Design review of a minibinder against a tetratricopeptide repeat protein from Guyparkeria sp.

Target sequence: TLAEVGQFERSLEVTNRALDAWPEANDFRLQKAMSLFALEQQDLAIDVLRSIIDREPEHASALNALGYTLADLNRDLDEAETLIGQALQIDPGNAAYMDSLGWLKYRQGKLDEAQAALETAYRQSPNAEIGAHLGEVLWEKDQREQAMKIWEESLELDPRDSTLLETLRRYAPELLPASGE

Starting binder sequence: SKREILEEALKIFLEIFDGDPEERKKILKKYKGRISELFLELASFEFFPSGLLKRFAKEEKKIEEEEQ

Co-folded model of the target and the binder:
């Protein structure tokens, strides 16, 4: 699958060739950045995302992706906040952008704001990645039982989500699939 | 060329989807003249990059229309 390193490398190769043929296609650039991020080439991913925004200043998905990437790396949090805020101005009901806002607030140490944003995102679009983030915020607020409940729900939604599995390895490895038998 | 890139992309993604060369040959023959539909069908699987495949489908359709 594209979740594997080799598949991300093949996707990146095709995307690079597509950009030779369609040099102005920001759809391909966004995919390139996502592949670079998955391959842990974060500085290159950031450069590509900035180039999308330079060409299309109101590209909501790219604004969100860059803001999330900066927040996740704990870098330039004021810029991340501006970028995510811009994405939310363009599409205020987008659960992925609200998830990014919650993650940003978490990195800023604003746990109550992080929880509120992530609960909104999770309620609107329940999925394992948001659940992983929400559970982590709850855990850091010493609300361990609530964190465990959210993570268990998230496992039912997608037991193979990489963000969820990484979170569980750090906080609650007893919940990992196949570890309880 | 753009057509060559799209054809190469299709081969790569079909190889990931189905490793049997004879089955890939049958799929390509079945969708001959409908390659944009094949890209869209592949985009429906969770483990493929759906946005990229949808863009390829769009570009393939444009090439077909220009050649008509």
């Amino acid at each position: 699958t594209l979740a594997e390193v080799g598949q991300f490398e093949r996707s990146l190769e095709v995307t690079n060739r597509a950009l030779d043929a369609w040099p102005e296609a920001n759809d391909f650039r966004l995919q390139k950045a996502m592949s670079l991020f998955a391959l842990e080439q974060q500085d290159l991913a950031i450069d590509v995302l900035r180039s999308i925004i330079d060409r299309e200043p109101e590209h909501a998905s790219a604004l969100n992706a860059l803001g999330y990437t900066l927040a996740d790396l704990n870098r330039d949090l004021d810029e991340a906040e501006t970028l995510i805020g811009q994405a939310l101005q363009i599409d205020p009901g987008n659960a992925a952008y609200m998830d990014s806002l919650g993650w940003l607030k978490y990195r800023q140490g604003k746990l109550d704001e992080a929880q509120a944003a992530l609960e909104t995102a999770y309620r609107q679009s329940p999925n394992a990645e948001i659940g992983a983030h929400l559970g982590e915020v709850l855990w850091e607020k010493d609300q361990r039982e609530q964190a465990m409940k959210i993570w268990e729900e998230s496992l039912e939604l997608d037991p193979r989500d990489s963000t969820l599995l990484e979170t569980l390895r750090r906080y609650a490895p007893e919940l990992l699939p196949a570890s309880g038998e | 060329s753009k057509r060559e890139i799209l054809e190469e992309a299709l081969k790569i993604f079909l190889e990931i989807f189905d490793g049997d060369p004879e089955e890939r040959k049958k799929i390509l023959k079945k969708y001959k003249g409908r390659i944009s539909e094949l890209f869209l069908e592949l985009a429906s699987f969770e483990f493929f990059p759906s946005g990229l495949l949808k863009r390829f489908a769009k570009e393939e359709k444009k090439i077909e229309e220009e050649e008509q």

The site is mostly helical. The target's V14, A18, W22 and F28 offer a hydrophobic surface, bordered by its charged R10, R17 and D27. The 68-residue binder meets it with helices 1 and 4, which both reach the target's W22.

All structures and binding changes here come from computational prediction, with nothing measured in the lab. Each candidate adds binder mutations to the incumbent, the best design so far, and is judged against it.

Candidate 1, L6I, is predicted to diminish binding. The helix 1 leucine lies against the target's W22, and with isoleucine the complex cannot be placed with confidence. Isoleucine is the same size but branches nearer the backbone, which may fit the ring less well in this setting. The starting design remains the incumbent.

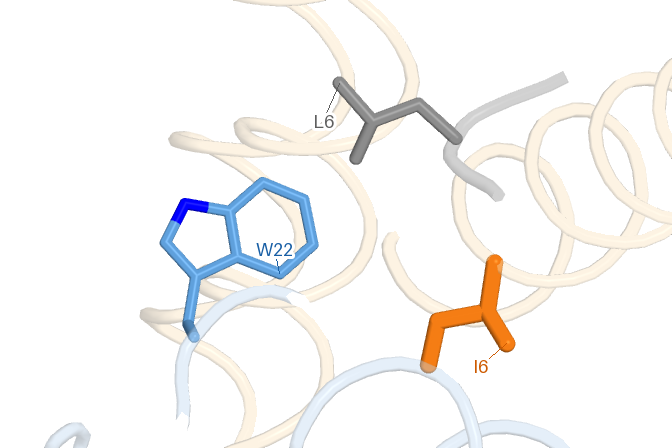
L6I overlaid on the incumbent's pose beside target W22, with the old side chain gray, the new one orange and target residues blue. Each close-up shows one of several predicted models, with close polar atoms joined by dashes; the text goes by what most predictions agree on, which may be fewer bonds.

Candidate 2, R55A, is predicted to boost binding and becomes the incumbent. The helix 4 arginine forms a salt bridge with the target's D27 and rests on its F28. Alanine keeps the F28 contact, while the binder's K58 takes over D27 and its E59 also reaches F28. Removing a long side chain seems to let the neighbors settle in without sacrificing the charge pair.

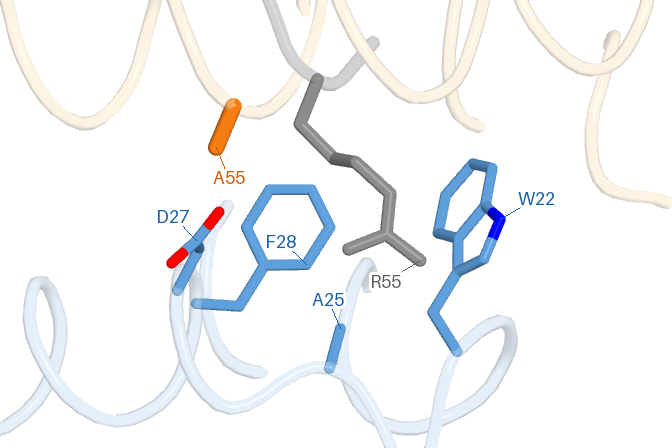
R55A with target W22, A25, D27 and F28.

With F13Y, candidate 3, predicted binding diminishes. The helix 1 phenylalanine has no lasting target contact, whereas tyrosine hydrogen-bonds to the target's S11, and the binder's I5 gains contact with target A18. These gains do not explain the loss, but they show that an added hydrogen bond need not pay. The mutation is set aside.

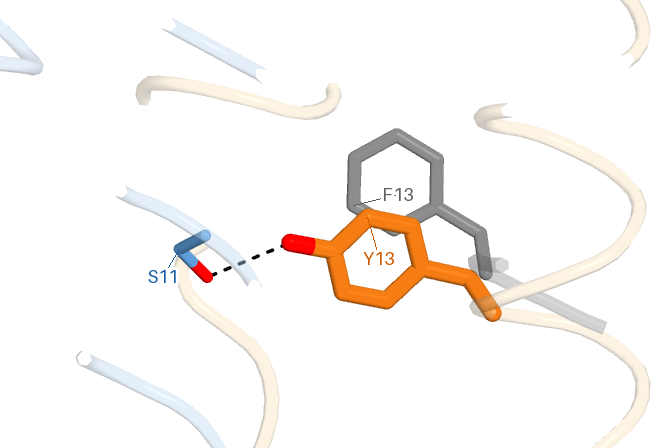
F13Y with target S11.

Candidate 4, F47R, leaves predicted binding essentially unchanged. Either side chain at this loop position only grazes the target's Q7, so the new charge finds no partner. The binder's I5 loses contact with target W22, and the incumbent stands.

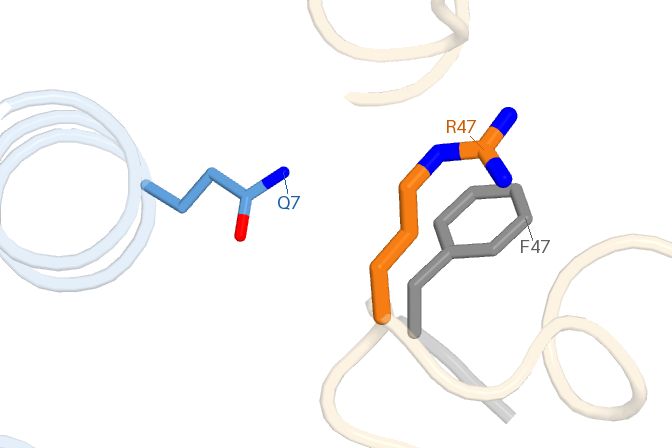
F47R with target Q7.

I16T/F47Y/F56V, candidate 5, is predicted to diminish binding sharply, and no reliable complex emerges. In the incumbent, I16 on helix 1 contacts the target's Q7, F47 brushes the same residue, and F56 on helix 4 spans target V14, A18 and F28. Valine probably cannot cover that patch as an aromatic ring does, although the three mutations cannot be separated. None is kept.

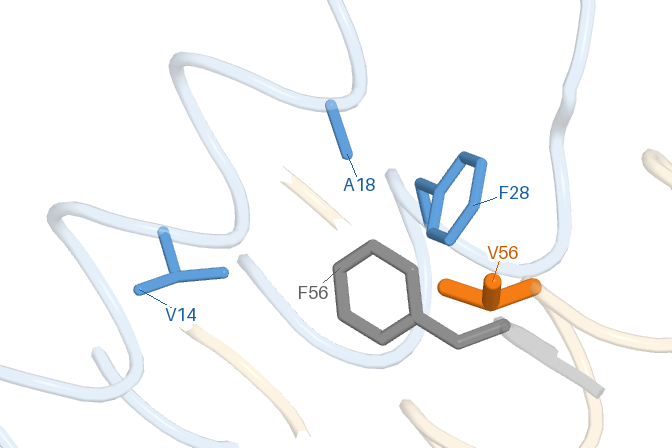
F56V with target V14, A18 and F28.

Candidate 6, L6A, is also predicted to diminish binding greatly and is dropped. Its placement on the target is uncertain. Alanine removes most of the side chain that meets the target's W22, suggesting that this position needs hydrophobic bulk.

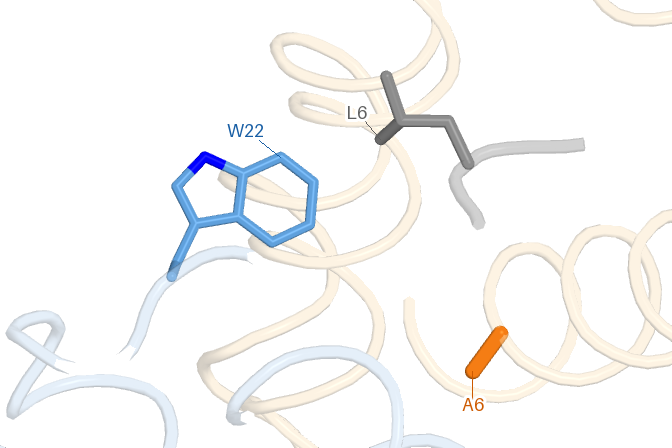
L6A overlaid on the incumbent's pose beside target W22.

For candidate 7, F47N/K58R/E59D, predicted binding diminishes steeply, with no dependable pose. Beyond the marginal F47, the set alters two working residues of helix 4: K58 pairs with the target's D27, and E59 hydrogen-bonds to target W22 while lying against it and F28. Both charges are preserved, but the shorter aspartate may fall short of the tryptophan, and arginine may meet D27 differently. The incumbent is unchanged.

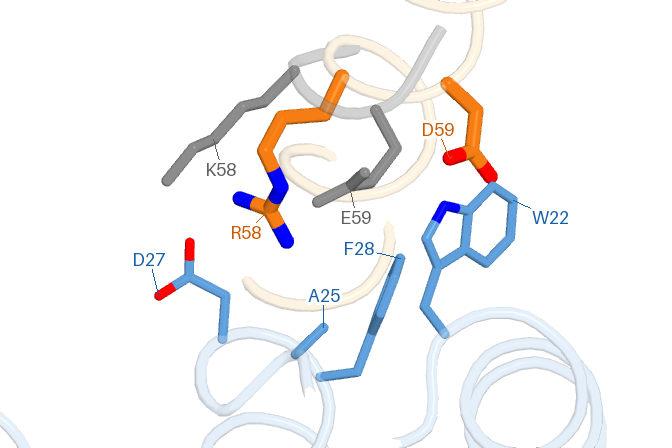
E59D and K58R overlaid on the incumbent's pose, with target W22, A25, D27 and F28.

Candidate 8, L6I/L14A/F47R/P49N, is predicted to boost binding, and all four mutations pass into the new incumbent. In the loop, P49 only skims the target's S11, whereas asparagine hydrogen-bonds to it, and R47 now lightly touches target D158 and R160. On helix 1, I6 retains the contact with target W22, position 14 makes no persistent contact either way, and I5 loses target A21. The new hydrogen bond is a plausible contributor, but it is never tested alone. L6I hurts by itself and F47R is neutral, so their effects may depend on their company.

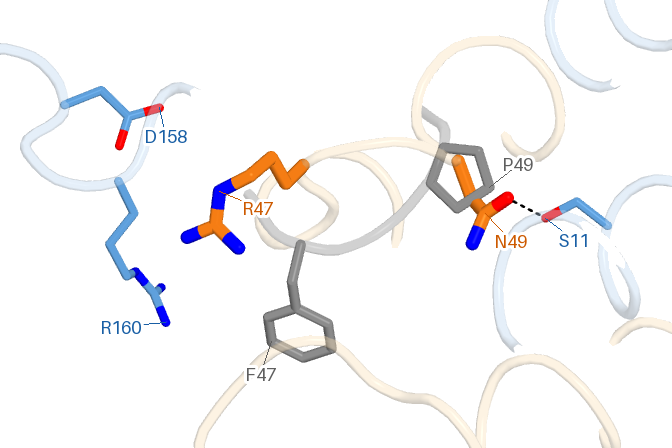
F47R and P49N with target S11, D158 and R160.

Candidate 9 carries R3K/I16M/N49Y/A55L and is predicted to diminish binding severely. It yields no trustworthy pose and is discarded. The binder's R3 makes no regular contact and I16 only brushes target Q7, so suspicion falls on the other two. Tyrosine may be too large to reproduce N49's hydrogen bond with target S11, and leucine may crowd the place where A55 meets target F28.

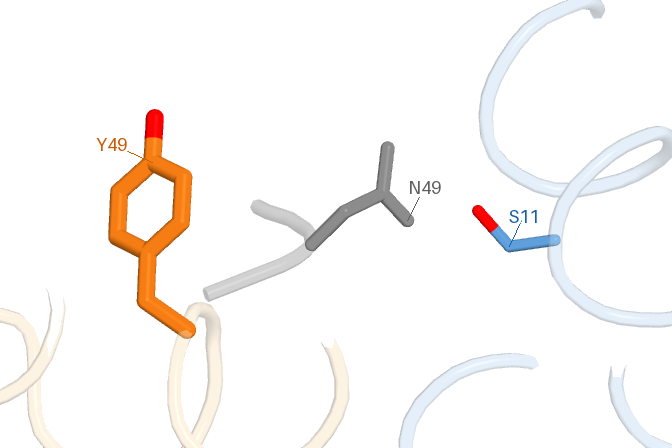
N49Y overlaid on the incumbent's pose beside target S11.

In candidate 10, I6V/F48M/F56M/E59D, predicted binding again diminishes greatly, and the docking is unresolved. All four original residues touch the target: I6 at W22, the loop's F48 at F8 and S35, F56 at V14, A18 and F28, and E59 at W22 and F28. Shortening both W22 partners while swapping two flat rings for flexible chains probably loosens the fit in several places. The incumbent stays.

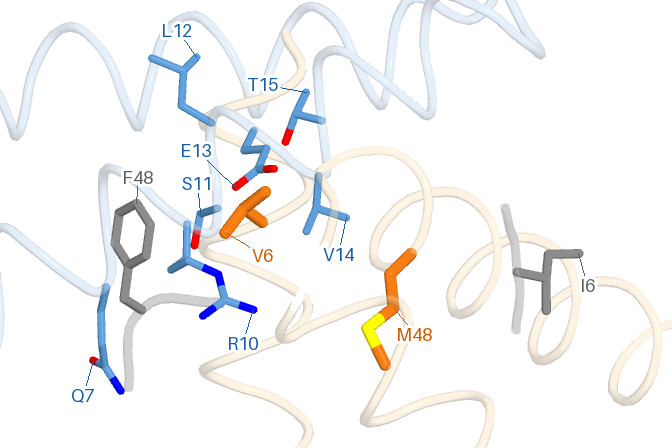
F48M and I6V overlaid on the incumbent's pose, with target residues including Q7, R10, S11 and V14.

Candidate 11, L40K, is predicted to diminish binding heavily and is not retained. L40 sits on helix 3 with no sustained target contact, yet the variant has no convincing bound pose. Interface contacts cannot account for this. One possibility is that a charge here disturbs the binder's own hydrophobic packing.

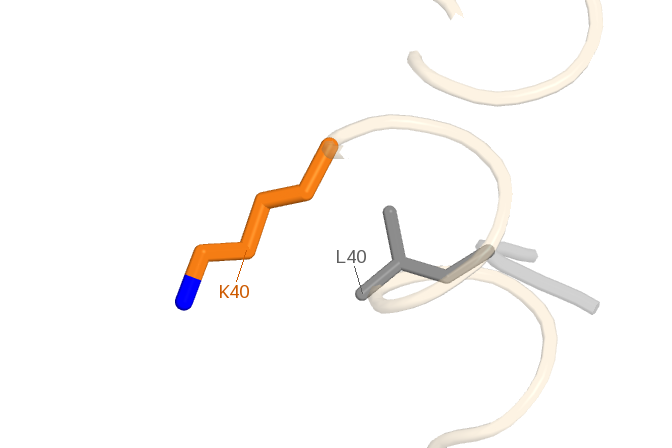
L40K overlaid on the incumbent's pose, with no target residue near enough to draw.

R34N, candidate 12, gives a predicted boost in binding and takes over as incumbent. Neither side chain at this loop position engages the target, but the binder's F48 gains a backbone hydrogen bond to target Q31. The effect is presumably indirect, perhaps through a small shift in how the binder sits.

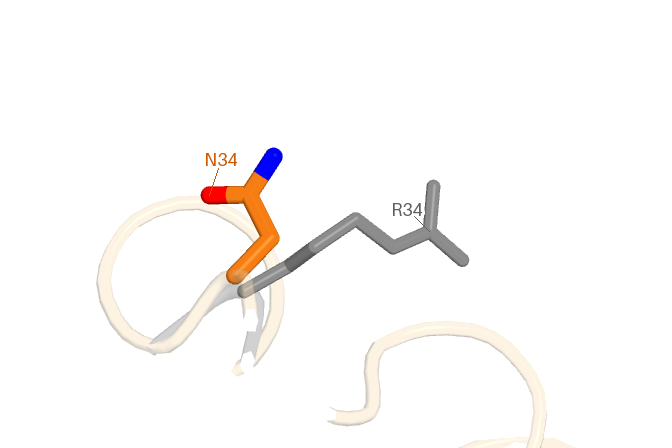
R34N, with no target residue near enough to draw.

Candidate 13, G51A/L52I/A55P/F56S, is predicted to diminish binding drastically, leaving the complex ill defined. All four lie on helix 4, where G51 skims the target's Q31, L52 contacts its F28 and Q31, A55 meets F28, and F56 covers V14, A18 and F28. Proline tends to break a helix and serine gives up the hydrophobic cover, so either could be responsible. The set is abandoned.

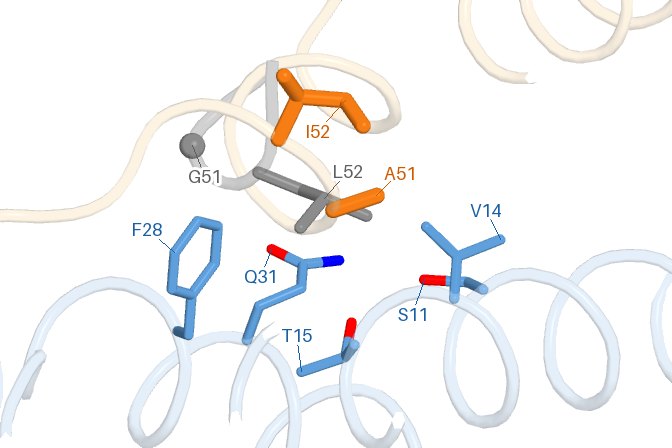
L52I and G51A overlaid on the incumbent's pose, with target S11, V14, T15, F28 and Q31.

With K2L/N49Q/L52V, candidate 14, predicted binding diminishes by a wide margin, and no pose is well supported. K2 on helix 1 lies along the target's A21 and W22, N49 hydrogen-bonds to its S11, and L52 rests on its F28 and Q31. Glutamine keeps the amide and valine stays hydrophobic, but each changes the reach, which may matter as much as the chemistry. The share of K2L is unknown, and the incumbent holds.

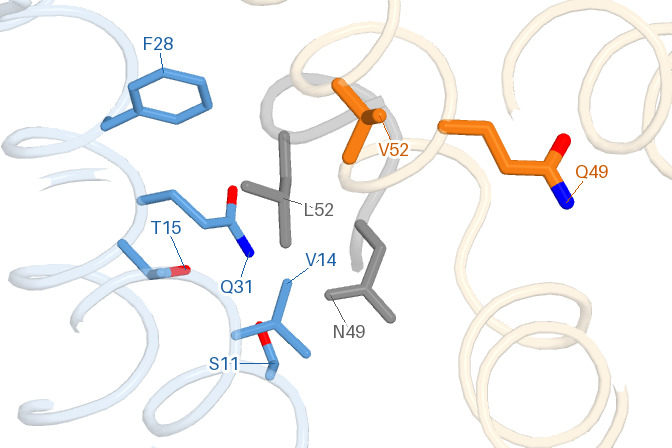
L52V and N49Q overlaid on the incumbent's pose, with target S11, V14, T15, F28 and Q31.

Candidate 15, R3K/F13Y/I16M, is predicted to boost binding and becomes the incumbent. All three are on helix 1. Position 3 stays clear of the interface, methionine gives up I16's faint contact with target R10, and tyrosine turns F13's light touch on target V14 into real packing. In candidate 3, the same tyrosine bonds to target S11 and predicted binding falls. With N49 now serving S11, the ring may be better placed on V14, though the gain belongs to the whole set.

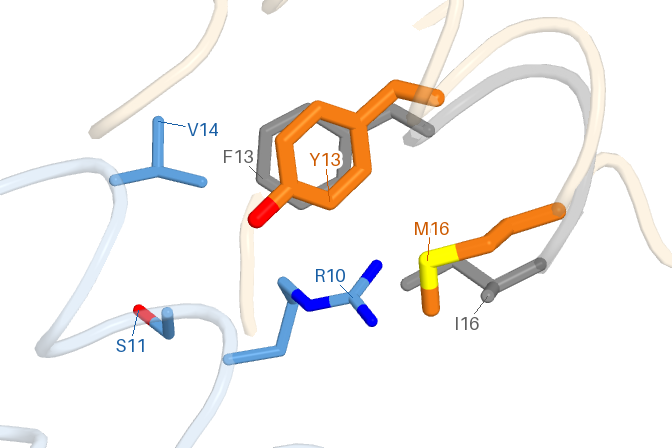
F13Y and I16M with target R10, S11 and V14.

For K2R/D18G/F48M/F56Q, candidate 16, predicted binding diminishes sharply, with no credible placement on the target. K2 contacts the target's A21 and W22, and D18, in a loop, grazes its R160. The likelier costs are the two rings: F48 now nestles among target F8, S11, M34, S35 and A38, and polar glutamine is a poor substitute for F56 over target V14, A18 and F28. Nothing carries forward.

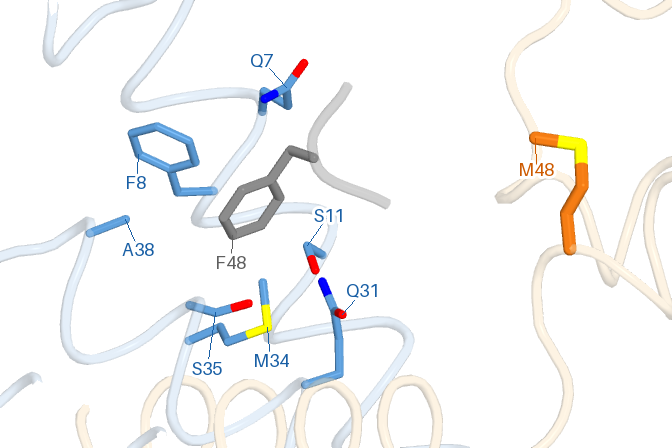
F48M overlaid on the incumbent's pose, with target residues including F8, S11, M34, S35 and A38.

Candidate 17, E8A, is predicted to diminish binding greatly and is rejected. The helix 1 glutamate forms a salt bridge with the target's R17, which alanine scarcely reaches. The binder's I12 gains target V14 and its E15 pairs with target R10, but Y13 loses target V14 and F48 loses target S11. The E8 bridge appears to hold helix 1 in position, and the substitute contacts do not compensate.

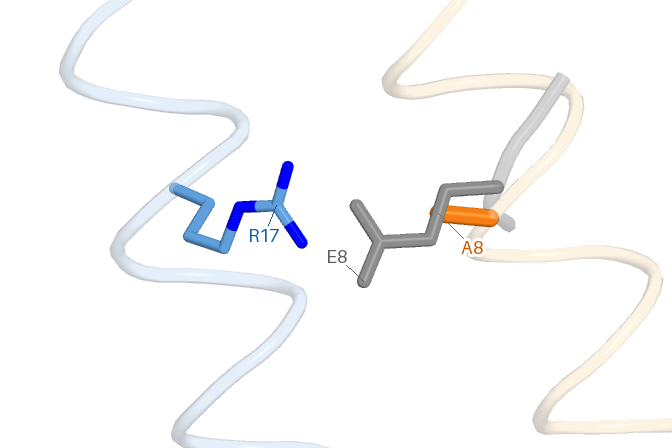
E8A with target R17.

The best design is candidate 15, which carries R3K/L6I/F13Y/L14A/I16M/R34N/F47R/P49N/R55A. It has a confidently modelled interface and is predicted to bind far better than the starting design.

Final binder sequence: SKKEIIEEALKIYAEMFDGDPEERKKILKKYKGNISELFLELASFERFNSGLLKAFAKEEKKIEEEEQ

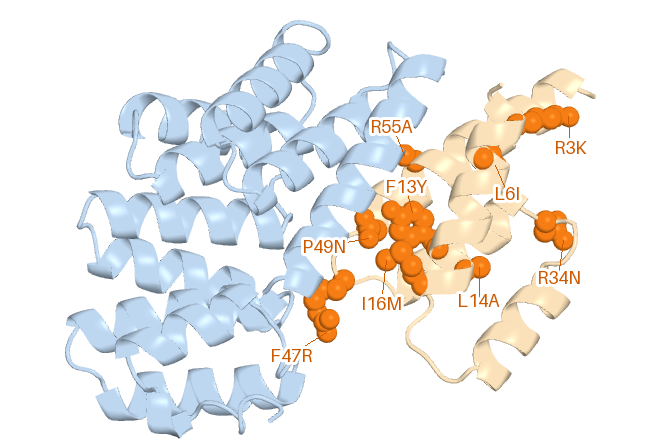
The whole final complex, with the target pale blue, the binder pale orange and side chains that differ from the start as orange spheres.

The predictions favor a binder that covers the target's hydrophobic surface and pairs with the charges at its rim. On helix 4, that means F56 and L52 over target V14 and F28, a small residue at 55, and K58 for target D27. Target W22 is best surrounded by K2, I5, a bulky aliphatic residue at 6, and E59, which also supplies a hydrogen bond. An acid at binder position 8, facing target R17, has direct support from a single mutation.

In the loop, the favored arrangement has aromatic F48 against target F8, M34 and A38, and the short amide of N49 at target S11. R47 pairs with target D158 in the final model, although it also lies near the like-charged target R160. Y13 on target V14 is favored only in combination with other mutations.

The predictions argue against alanine at binder positions 6 and 8 and lysine at 40. Every candidate that replaces F48, L52, F56 or E59 also fares far worse, but always alongside other mutations, so the case for each is less certain. Even conservative swaps and positions away from the interface deserve checking in the design that will carry them.